A nanobody against the inner membrane protein DUF1819

The starting design is a 117-residue nanobody that sits against a mostly helical patch of the inner membrane protein DUF1819, possibly represented here by just one domain. All structures are computed, and the effect of each replacement is inferred from a prediction rather than measured. Numbering runs sequentially along each chain, not by an antibody scheme.

Target: MQNLEYSAGAVSKGFWFQEFKKYTEMIKIGKTEGEIRELQERENILMASSPSYGKRIISEISKRRKVLSKEIVKLFFDLDISNQKLINLLGIMITDRLFFEYIYEVYRENIILGTKDFEDSSTRIFFKNKSEQSKKVAGFTEQTKKRLGTAYKTYLKEANLLEEENGILIYHKPIMDLQLEAEMKKPSFYSYFKALTGVA

Starting binder: QVQLQESGGGLVQPGGSLRLSCAASGSISRIIIMGWYRQAPGKQREPVAISFLTGPTSYAEPVKGRFTISRDNAQNKVYLQMNSLKPEDTAVYYCWLLGTGGPPGSWGQGTQVTVSS

Structure prediction before any mutation:
């Protein structure tokens, strides 16, 4: 992971898969980021509930797209929905160090161990350990850590890595497309591939 | 420069149906985004239904389940089927299309839909 600072930004950022997909389609057909921002500002093409919310969505989706390789973006519309959601999740993991480490230290570890049920205690332990390692995270309020935990859980559910059955959350491994897997095994993405699959 | 022509508006009773049509002409090479917007008296123009080439179609919450957007790609036509119409649906309806070539998206001139007993 790069020199990113830990951030609590996830508390205000949705998974925004439909918006990511629409944005990516516009990029693929040759629209610039500036043109897409103008279309959203003038025409509300994402149907956001307010102008400020729409601006926030565009800003975040732009960051997620920028960290993805041309090869991954080129594959996007050839993949099934589950794999498209994994690409969106990859964009979040690359741009949010604390969330990436949550995936690596909580999700990955439970996949390796064969754990069935997600427990909120795993999240509390994560923040306890991270607070001991980072003054930034130690400075988060308990309310902020709780909201982050809720956001991370939502990201995992939206990406089909957690599934709710009878009030219980169940861990799932991704079924990764071979072309996406090949791109994620490249050096610049390999740590994210390990995080999602549990390989050593 | 793309020219759009809407048709199919009119007066209808509550619970009725209308089908709006939009024909695109001019130098558009391929329609990528197509939509219907509406403007009620005293309100801002708002999106009603927007269809992206490969993504799912989006509908405004008040019309979800009642309105359906569709397209005829060969003829560059877009349709809005409006069922179970309510007085709140009264507005001028505008077609909006964005293609891969040429300038920013094009607007039609609008067609009046009035839902009244």
């Amino acid at each position: 992971m790069q020199n990113l600072e830990y951030s609590a930004g996830a508390v205000s950022k949705g998974f925004w898969f439909q918006e990511f997909k629409k944005y990516t389609e516009m990029i693929k057909i040759g629209k610039t980021e500036g043109e897409i921002r103008e279309l959203q500002e003038r025409e509300n093409i994402l149907m956001a509930s307010s102008p400020s919310y729409g601006k926030r969505i565009i800003s975040e989706i732009s960051k997620r797209r920028k960290v993805l390789s041309k090869e991954i973006v080129k594959l996007f519309f050839d993949l099934d929905i589950s794999n498209q959601k994994l690409i969106n999740l990859l964009g979040i993991m690359i741009t949010d160090r604390l969330f990436f480490e949550y995936i690596y230290e909580v999700y990955r570890e439970n996949i390796i161990l064969g754990t069935k049920d997600f427990e909120d205690s795993s999240t509390r332990i994560f923040f306890k350990n991270k607070s001991e390692q980072s003054k930034k995270v130690a400075g988060f309020t308990e309310q902020t850590k709780k909201r982050l935990g809720t956001a991370y859980k939502t990201y995992l559910k939206e990406a089909n890595l957690l599934e709710e059955e009878n009030g219980i959350l169940i861990y799932h491994k991704p079924i990764m497309d071979l072309q996406l897997e090949a791109e994620m095994k490249k050096p610049s993405f390999y740590s994210y591939f390990k995080a999602l699959t549990g390989v050593a | 420069q793309v020219q759009l022509q809407e048709s199919g508006g009119g007066l209808v009773q509550p619970g009725g149906s209308l089908r709006l049509s939009c024909a695109a002409s001019g130098s558009i090479s391929r329609i990528i985004i197509m939509g219907w917007y509406r403007q009620a008296p005293g309100k801002q123009r708002e999106p009603v239904a927007i269809s992206f080439l490969t993504g799912p179609t989006s509908y405004a919450e008040p019309v979800k389940g009642r309105f359906t957007i569709s397209r005829d790609n060969a003829q560059n036509k877009v349709y809005l089927q409006m069922n179970s119409l309510k007085p709140e649906d009264t507005a001028v309806y505008y077609c909006w299309l964005l293609g891969t070539g040429g300038p920013p998206g094009s607007w039609g001139q609008g067609t009046q839909v009035t839902v009244s007993s």

The binder's CDR2 loop lies along the target helix bearing Lys22, Glu25 and Met26, with hydrogen bonds to the first two. CDR1 meets target Met26 and Ile29, while CDR3 reaches target Lys31, Leu39, Glu43 and Ile45. Framework residues add contacts with target Glu43 and Met47. This design is the first running best.

1. Binder Tyr59 in CDR2 grazes target Met47, and Thr100 in CDR3 grazes target Ile29. After Tyr59Lys and Thr100Arg, does the binder hold the target more or less avidly? More avidly, the prediction suggests, and this variant becomes the running best. Lys59 remains peripheral, but Arg100 settles against Ile29. Arginine's long hydrocarbon stem may cover that nonpolar side chain better, though the two replacements are not tested separately.

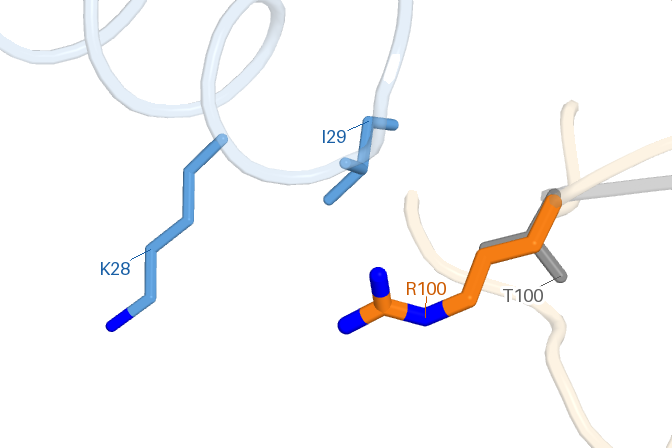
Thr100Arg beside target Lys28 and Ile29, with the old side chain gray, the new one orange and target residues blue. Throughout, dashed lines are the polar contacts of just the one model drawn; a bond that most other predictions lack is treated as absent in the text.

2. Binder Pro56 in CDR2 rests on target Gln18, and Arg100 on target Ile29. What do Pro56Ser and Arg100Gly do to binding? They are predicted to impair it and are dropped. Ser56 hydrogen-bonds to target Glu25, and the Gly100 backbone to target Lys31. These bonds apparently cannot repay the lost side-chain contacts, and both loops may become floppier.

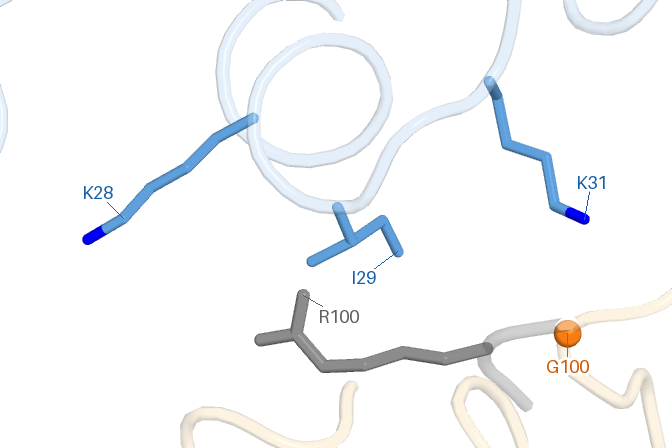
Arg100Gly with target Lys28, Ile29 and Lys31.

3. In CDR2, binder Phe52 lies against target Lys22, Glu25 and Met26, while Ser58 hydrogen-bonds to Lys22 and touches target Met47. What happens on introducing Phe52Val and Ser58Asn? Predicted binding stays about the same, so the running best stands. The binder shifts, and Val52 keeps the ring's partners while adding target Ile29. Asn58 has no lasting contact, and binder Leu53 and Thr54 lose their hydrogen bonds to Glu25. New close contacts may offset the missing bonds.

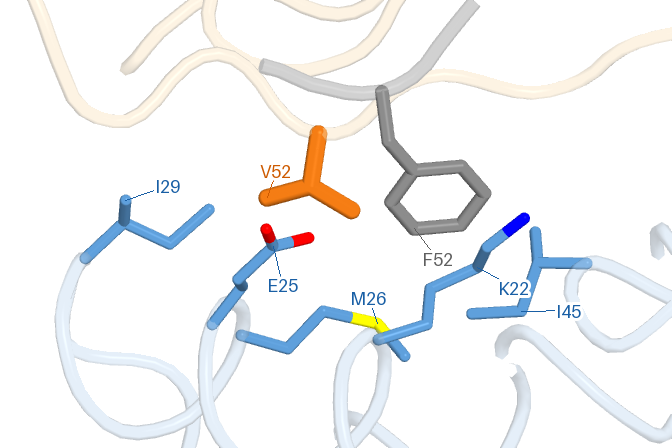
Phe52Val among target Lys22, Glu25, Met26, Ile29 and Ile45.

4. Binder Ile32 in CDR1 leans on target Ile29. Is the Ile32Leu version a better binder than the running best? No, they are predicted to be on par, and it is not kept. Leucine, similarly sized and equally nonpolar, preserves the contact. CDR3 gains contacts while binder Ile33 and Phe52 leave target Met26, which may amount to an even trade.

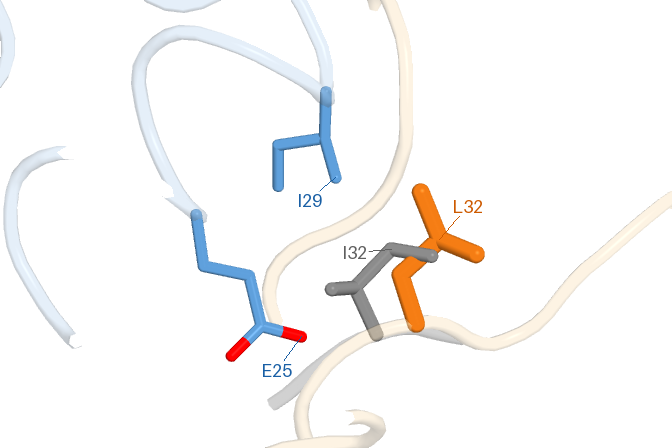
Ile32Leu near target Glu25 and Ile29.

5. Binder Ile32 still touches target Ile29, and Gly55 in CDR2 only skims target Lys21. How do Ile32Phe and Gly55Ala affect binding? They improve it in the model, and both carry forward. Phe32 makes no consistent contact, but its neighbours Ile31 and Ile33 take over at Ile29. Ala55 nestles against target Lys21 and Lys22, and its backbone hydrogen-bonds to target Glu25. The added methyl plausibly fills a gap beside the lysine stems, although the CDR1 rearrangement could also contribute.

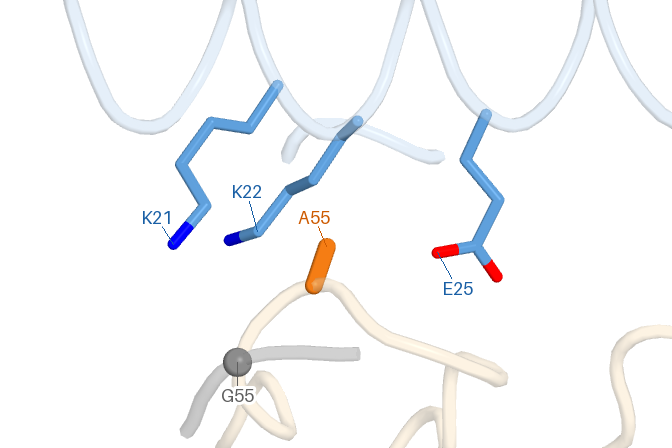
Gly55Ala with target Lys21, Lys22 and Glu25.

6. Binder Leu53 in CDR2 hydrogen-bonds through its backbone to target Glu25. Is Leu53Phe likely to hurt the interaction? No, the predicted interaction stays much the same, and the running best is unchanged. Phe53 makes the same bond, which needs no particular side-chain atoms, so the ring seems to add little.

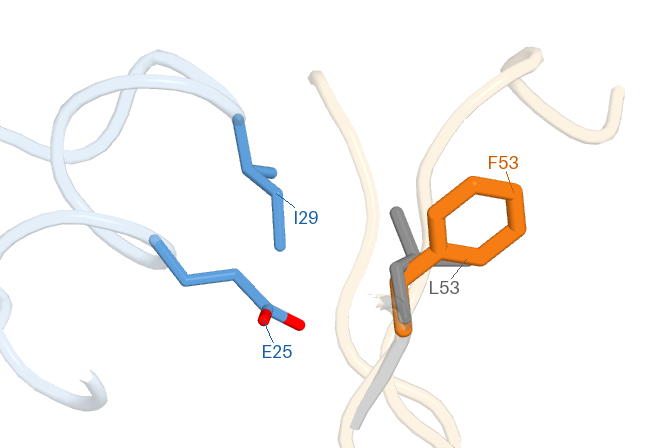
Leu53Phe near target Glu25 and Ile29.

7. Binder Phe52 now contacts target Lys22 and Glu25. After Phe52Met, is binding more or less avid? Less avid, by the prediction, so phenylalanine stays. Met52 touches the same two residues, while binder Ala55 loses Lys22 and Pro56 gains target Lys21. These small changes do not clearly explain the decline.

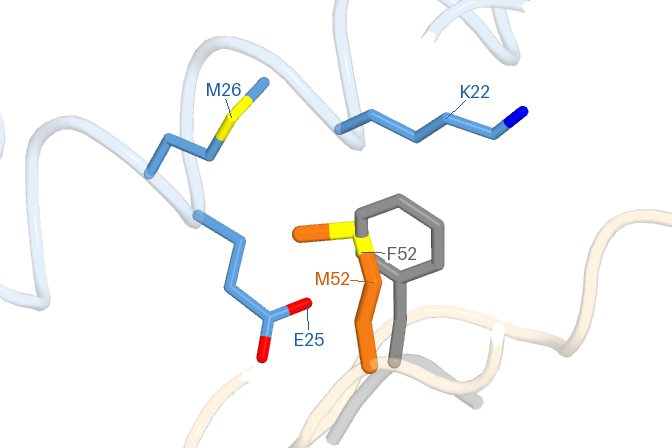
Phe52Met with target Lys22, Glu25 and Met26.

8. Binder Leu53 has its backbone bond to target Glu25, and Trp96 in CDR3 rests against target Ile45. What do Leu53Asn and Trp96Val do to binding? They are predicted to impair it severely and are discarded. The model cannot place this variant reliably, so no new contacts can be read. Shrinking the tryptophan could leave a hollow over Ile45, but the polar Asn53 may share the blame.

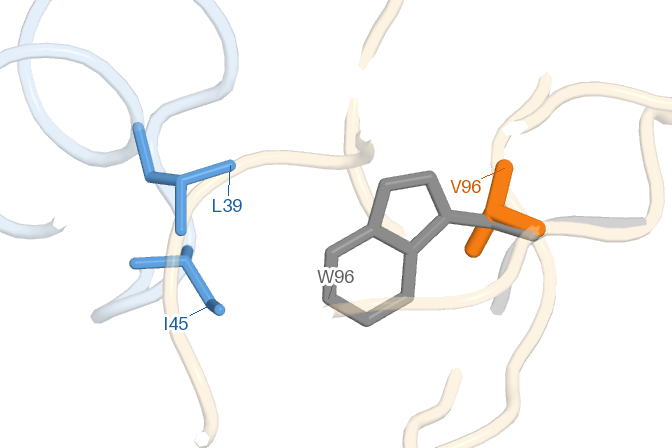
Trp96Val with target Leu39 and Ile45, the variant laid onto the earlier design's pose.

9. Binder Ile31 in CDR1 sits against target Ile29. What happens with Ile31Val? Computed binding stays put, as does the running best. Valine is one carbon smaller and still reaches Ile29, suggesting that the extra carbon matters little.

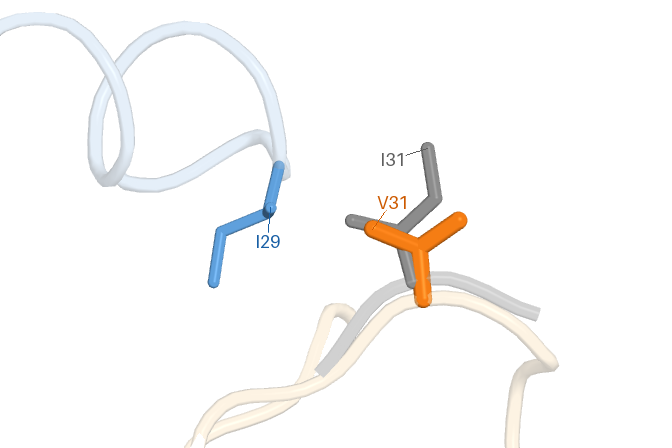
Ile31Val beside target Ile29.

10. Binder Phe52 contacts target Lys22 and Glu25, and Pro56 contacts target Gln18. Is the version with Phe52Gln and Pro56Tyr a better binder than the running best? No, it is predicted to be poorer and is set aside. Gln52 only brushes the helix, Tyr56 only brushes target Phe77 and Asp78, and binder Thr54 loses its hydrogen bonds to Glu25. CDR2 seems to be unseated, and a new salt bridge from framework Arg45 to target Glu43 does not compensate.

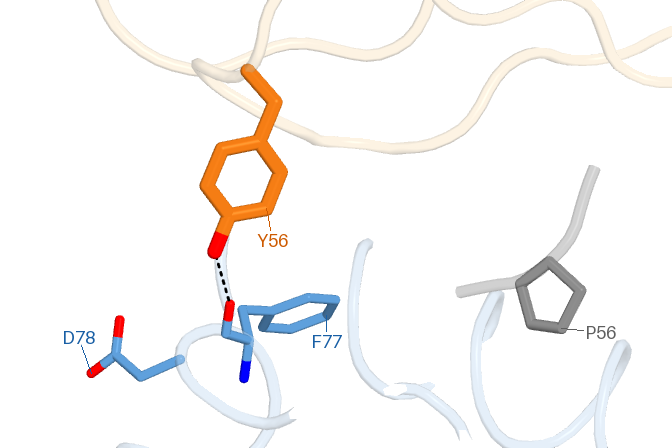
Pro56Tyr with target Phe77 and Asp78, the old binder laid onto the new pose.

11. Binder Ile33 in CDR1 touches target Glu25 and Ile29, and the backbone of Gly101 in CDR3 hydrogen-bonds to target Lys31. How do Ile33Val and Gly101Glu affect binding? They have no clear predicted effect and are not adopted. Both new residues make only faint contact, and Glu101 forms no salt bridge with Lys31. The backbone of binder Arg100 takes over the hydrogen bond, perhaps cushioning the loss.

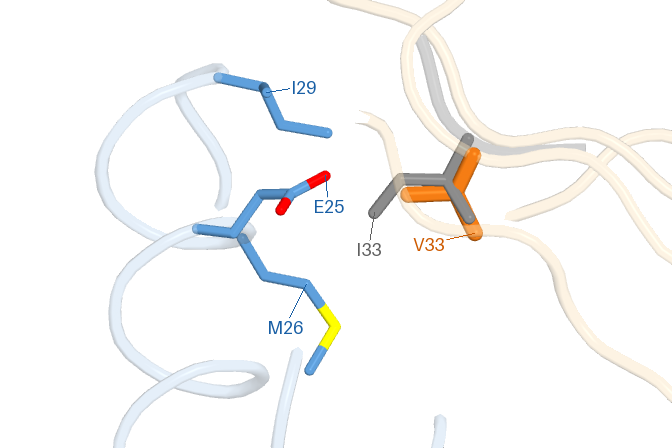
Ile33Val near target Glu25, Met26 and Ile29.

12. Binder Ser58 hydrogen-bonds to target Lys22 and touches Met47, while Leu98 in CDR3 sits among target Met26, Ile29, Lys31 and Leu39. Are Ser58Thr and Leu98Ile likely to hurt the interaction? No, it is expected to stay about the same, and the running best remains. Threonine retains the hydroxyl and both contacts. Isoleucine loses Lys31 but keeps the nonpolar partners, so the essential chemistry probably survives.

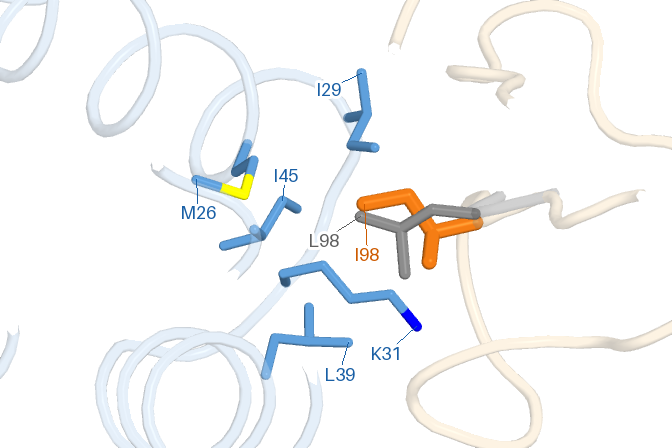
Leu98Ile among target Met26, Ile29, Lys31, Leu39 and Ile45.

13. Binder Phe52 still lies against target Lys22 and Glu25. After Phe52Trp, is binding more or less avid? More avid, according to the model, making this the running best. Trp52 keeps Lys22 and trades Glu25 for target Met26 and Ile45. The gain belongs to this single replacement, probably because the broad double ring spans nonpolar surface that phenylalanine was not reaching.

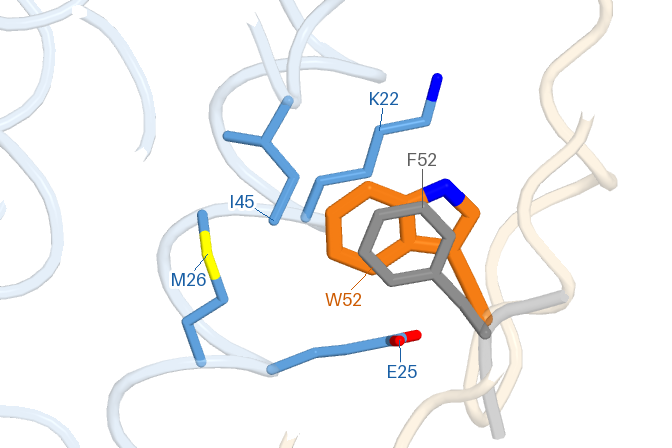
Phe52Trp with target Lys22, Glu25, Met26 and Ile45.

14. Binder Trp52 contacts target Lys22, Met26 and Ile45, and the backbone of Gly99 in CDR3 hydrogen-bonds to target Lys31. What do Trp52Tyr and Gly99Phe do to binding? They impair it sharply in the prediction, and neither is kept. Neither new residue holds a consistent contact. Tyrosine may fit the nonpolar patch poorly, or phenylalanine may distort a loop that needs glycine, and this variant cannot separate the two.

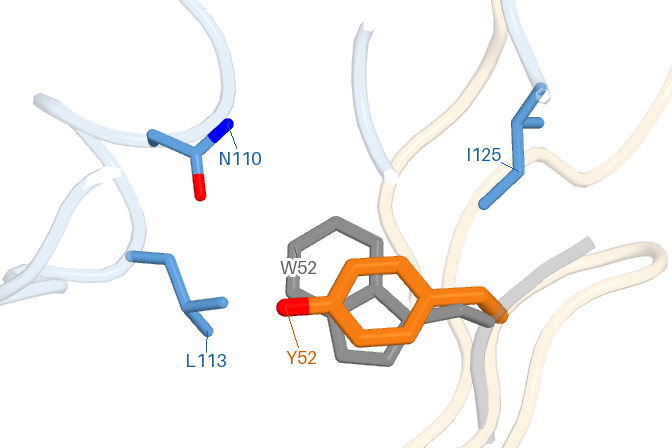
Trp52Tyr with target Asn110, Leu113 and Ile125, the old binder laid onto the new pose.

15. Binder Ile33 rests on target Ile29. What happens on introducing Ile33Met? Predicted binding decreases, so isoleucine stays. Met33 just grazes target Met26, and binder Ile31 loses target Lys28 and Ile29, although Phe32 picks up Ile29. A compact, branched side chain may brace CDR1 better, consistent with valine being tolerated here earlier.

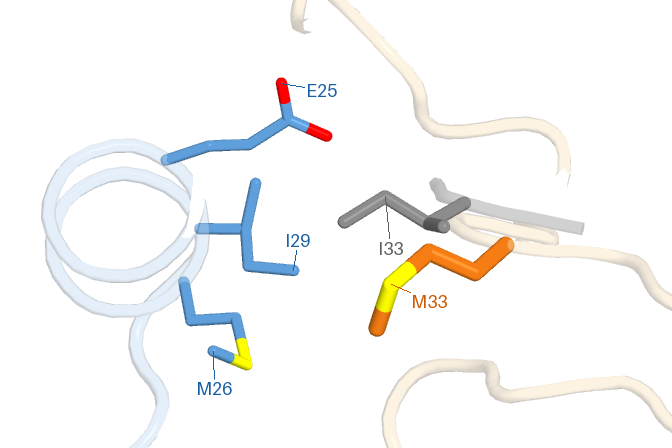
Ile33Met near target Glu25, Met26 and Ile29.

16. Binder Ile31 contacts target Lys28 and Ile29, while Phe32 skims Ile29. Is the version with Ile31Thr and Phe32Tyr a better binder than the running best? No, they are on par in the prediction, and the running best stands. Both new residues touch Ile29 only lightly, suggesting that this edge of CDR1 contributes little and tolerates hydroxyl groups.

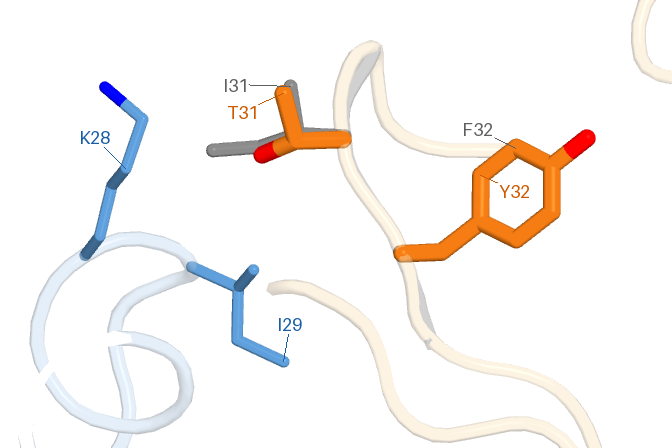
Ile31Thr and Phe32Tyr beside target Lys28 and Ile29.

The best design overall is variant 13, which carries Ile32Phe, Phe52Trp, Gly55Ala, Tyr59Lys and Thr100Arg. It is predicted to bind far better than the start, with a confidently modelled interface.

Final binder: QVQLQESGGGLVQPGGSLRLSCAASGSISRIFIMGWYRQAPGKQREPVAISWLTAPTSKAEPVKGRFTISRDNAQNKVYLQMNSLKPEDTAVYYCWLLGRGGPPGSWGQGTQVTVSS

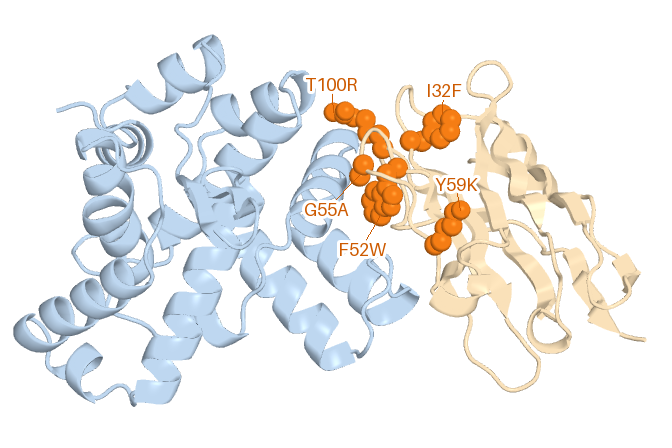
The whole final complex, with the target pale blue, the binder pale orange and side chains that differ from the start as orange spheres.

What does this target want from a binder? The predictions favor nonpolar cover for target Met26, Ile29, Leu39 and Ile45, with hydrogen bonds to the charged residues around them. In CDR2, that means tryptophan at 52, alanine at 55, proline at 56 and a small hydroxyl side chain at 58, with positions 53 to 55 bonded to target Glu25. In CDR3, they favor keeping Trp96 over target Ile45, leucine or isoleucine at 98, glycine at 99 near target Lys31, and arginine at 100 against target Ile29. Binder position 33 suits a branched nonpolar residue, while 31 and 32 are more forgiving. Framework Tyr37, Pro47 and Trp107 hold the edge around target Glu43 and Met47.

The predictions argue against methionine at binder position 33 or 52. They also caution against glutamine or tyrosine at 52, asparagine at 53, serine or tyrosine at 56, valine at 96, phenylalanine at 99 and glycine at 100, though each of these appears only alongside another replacement.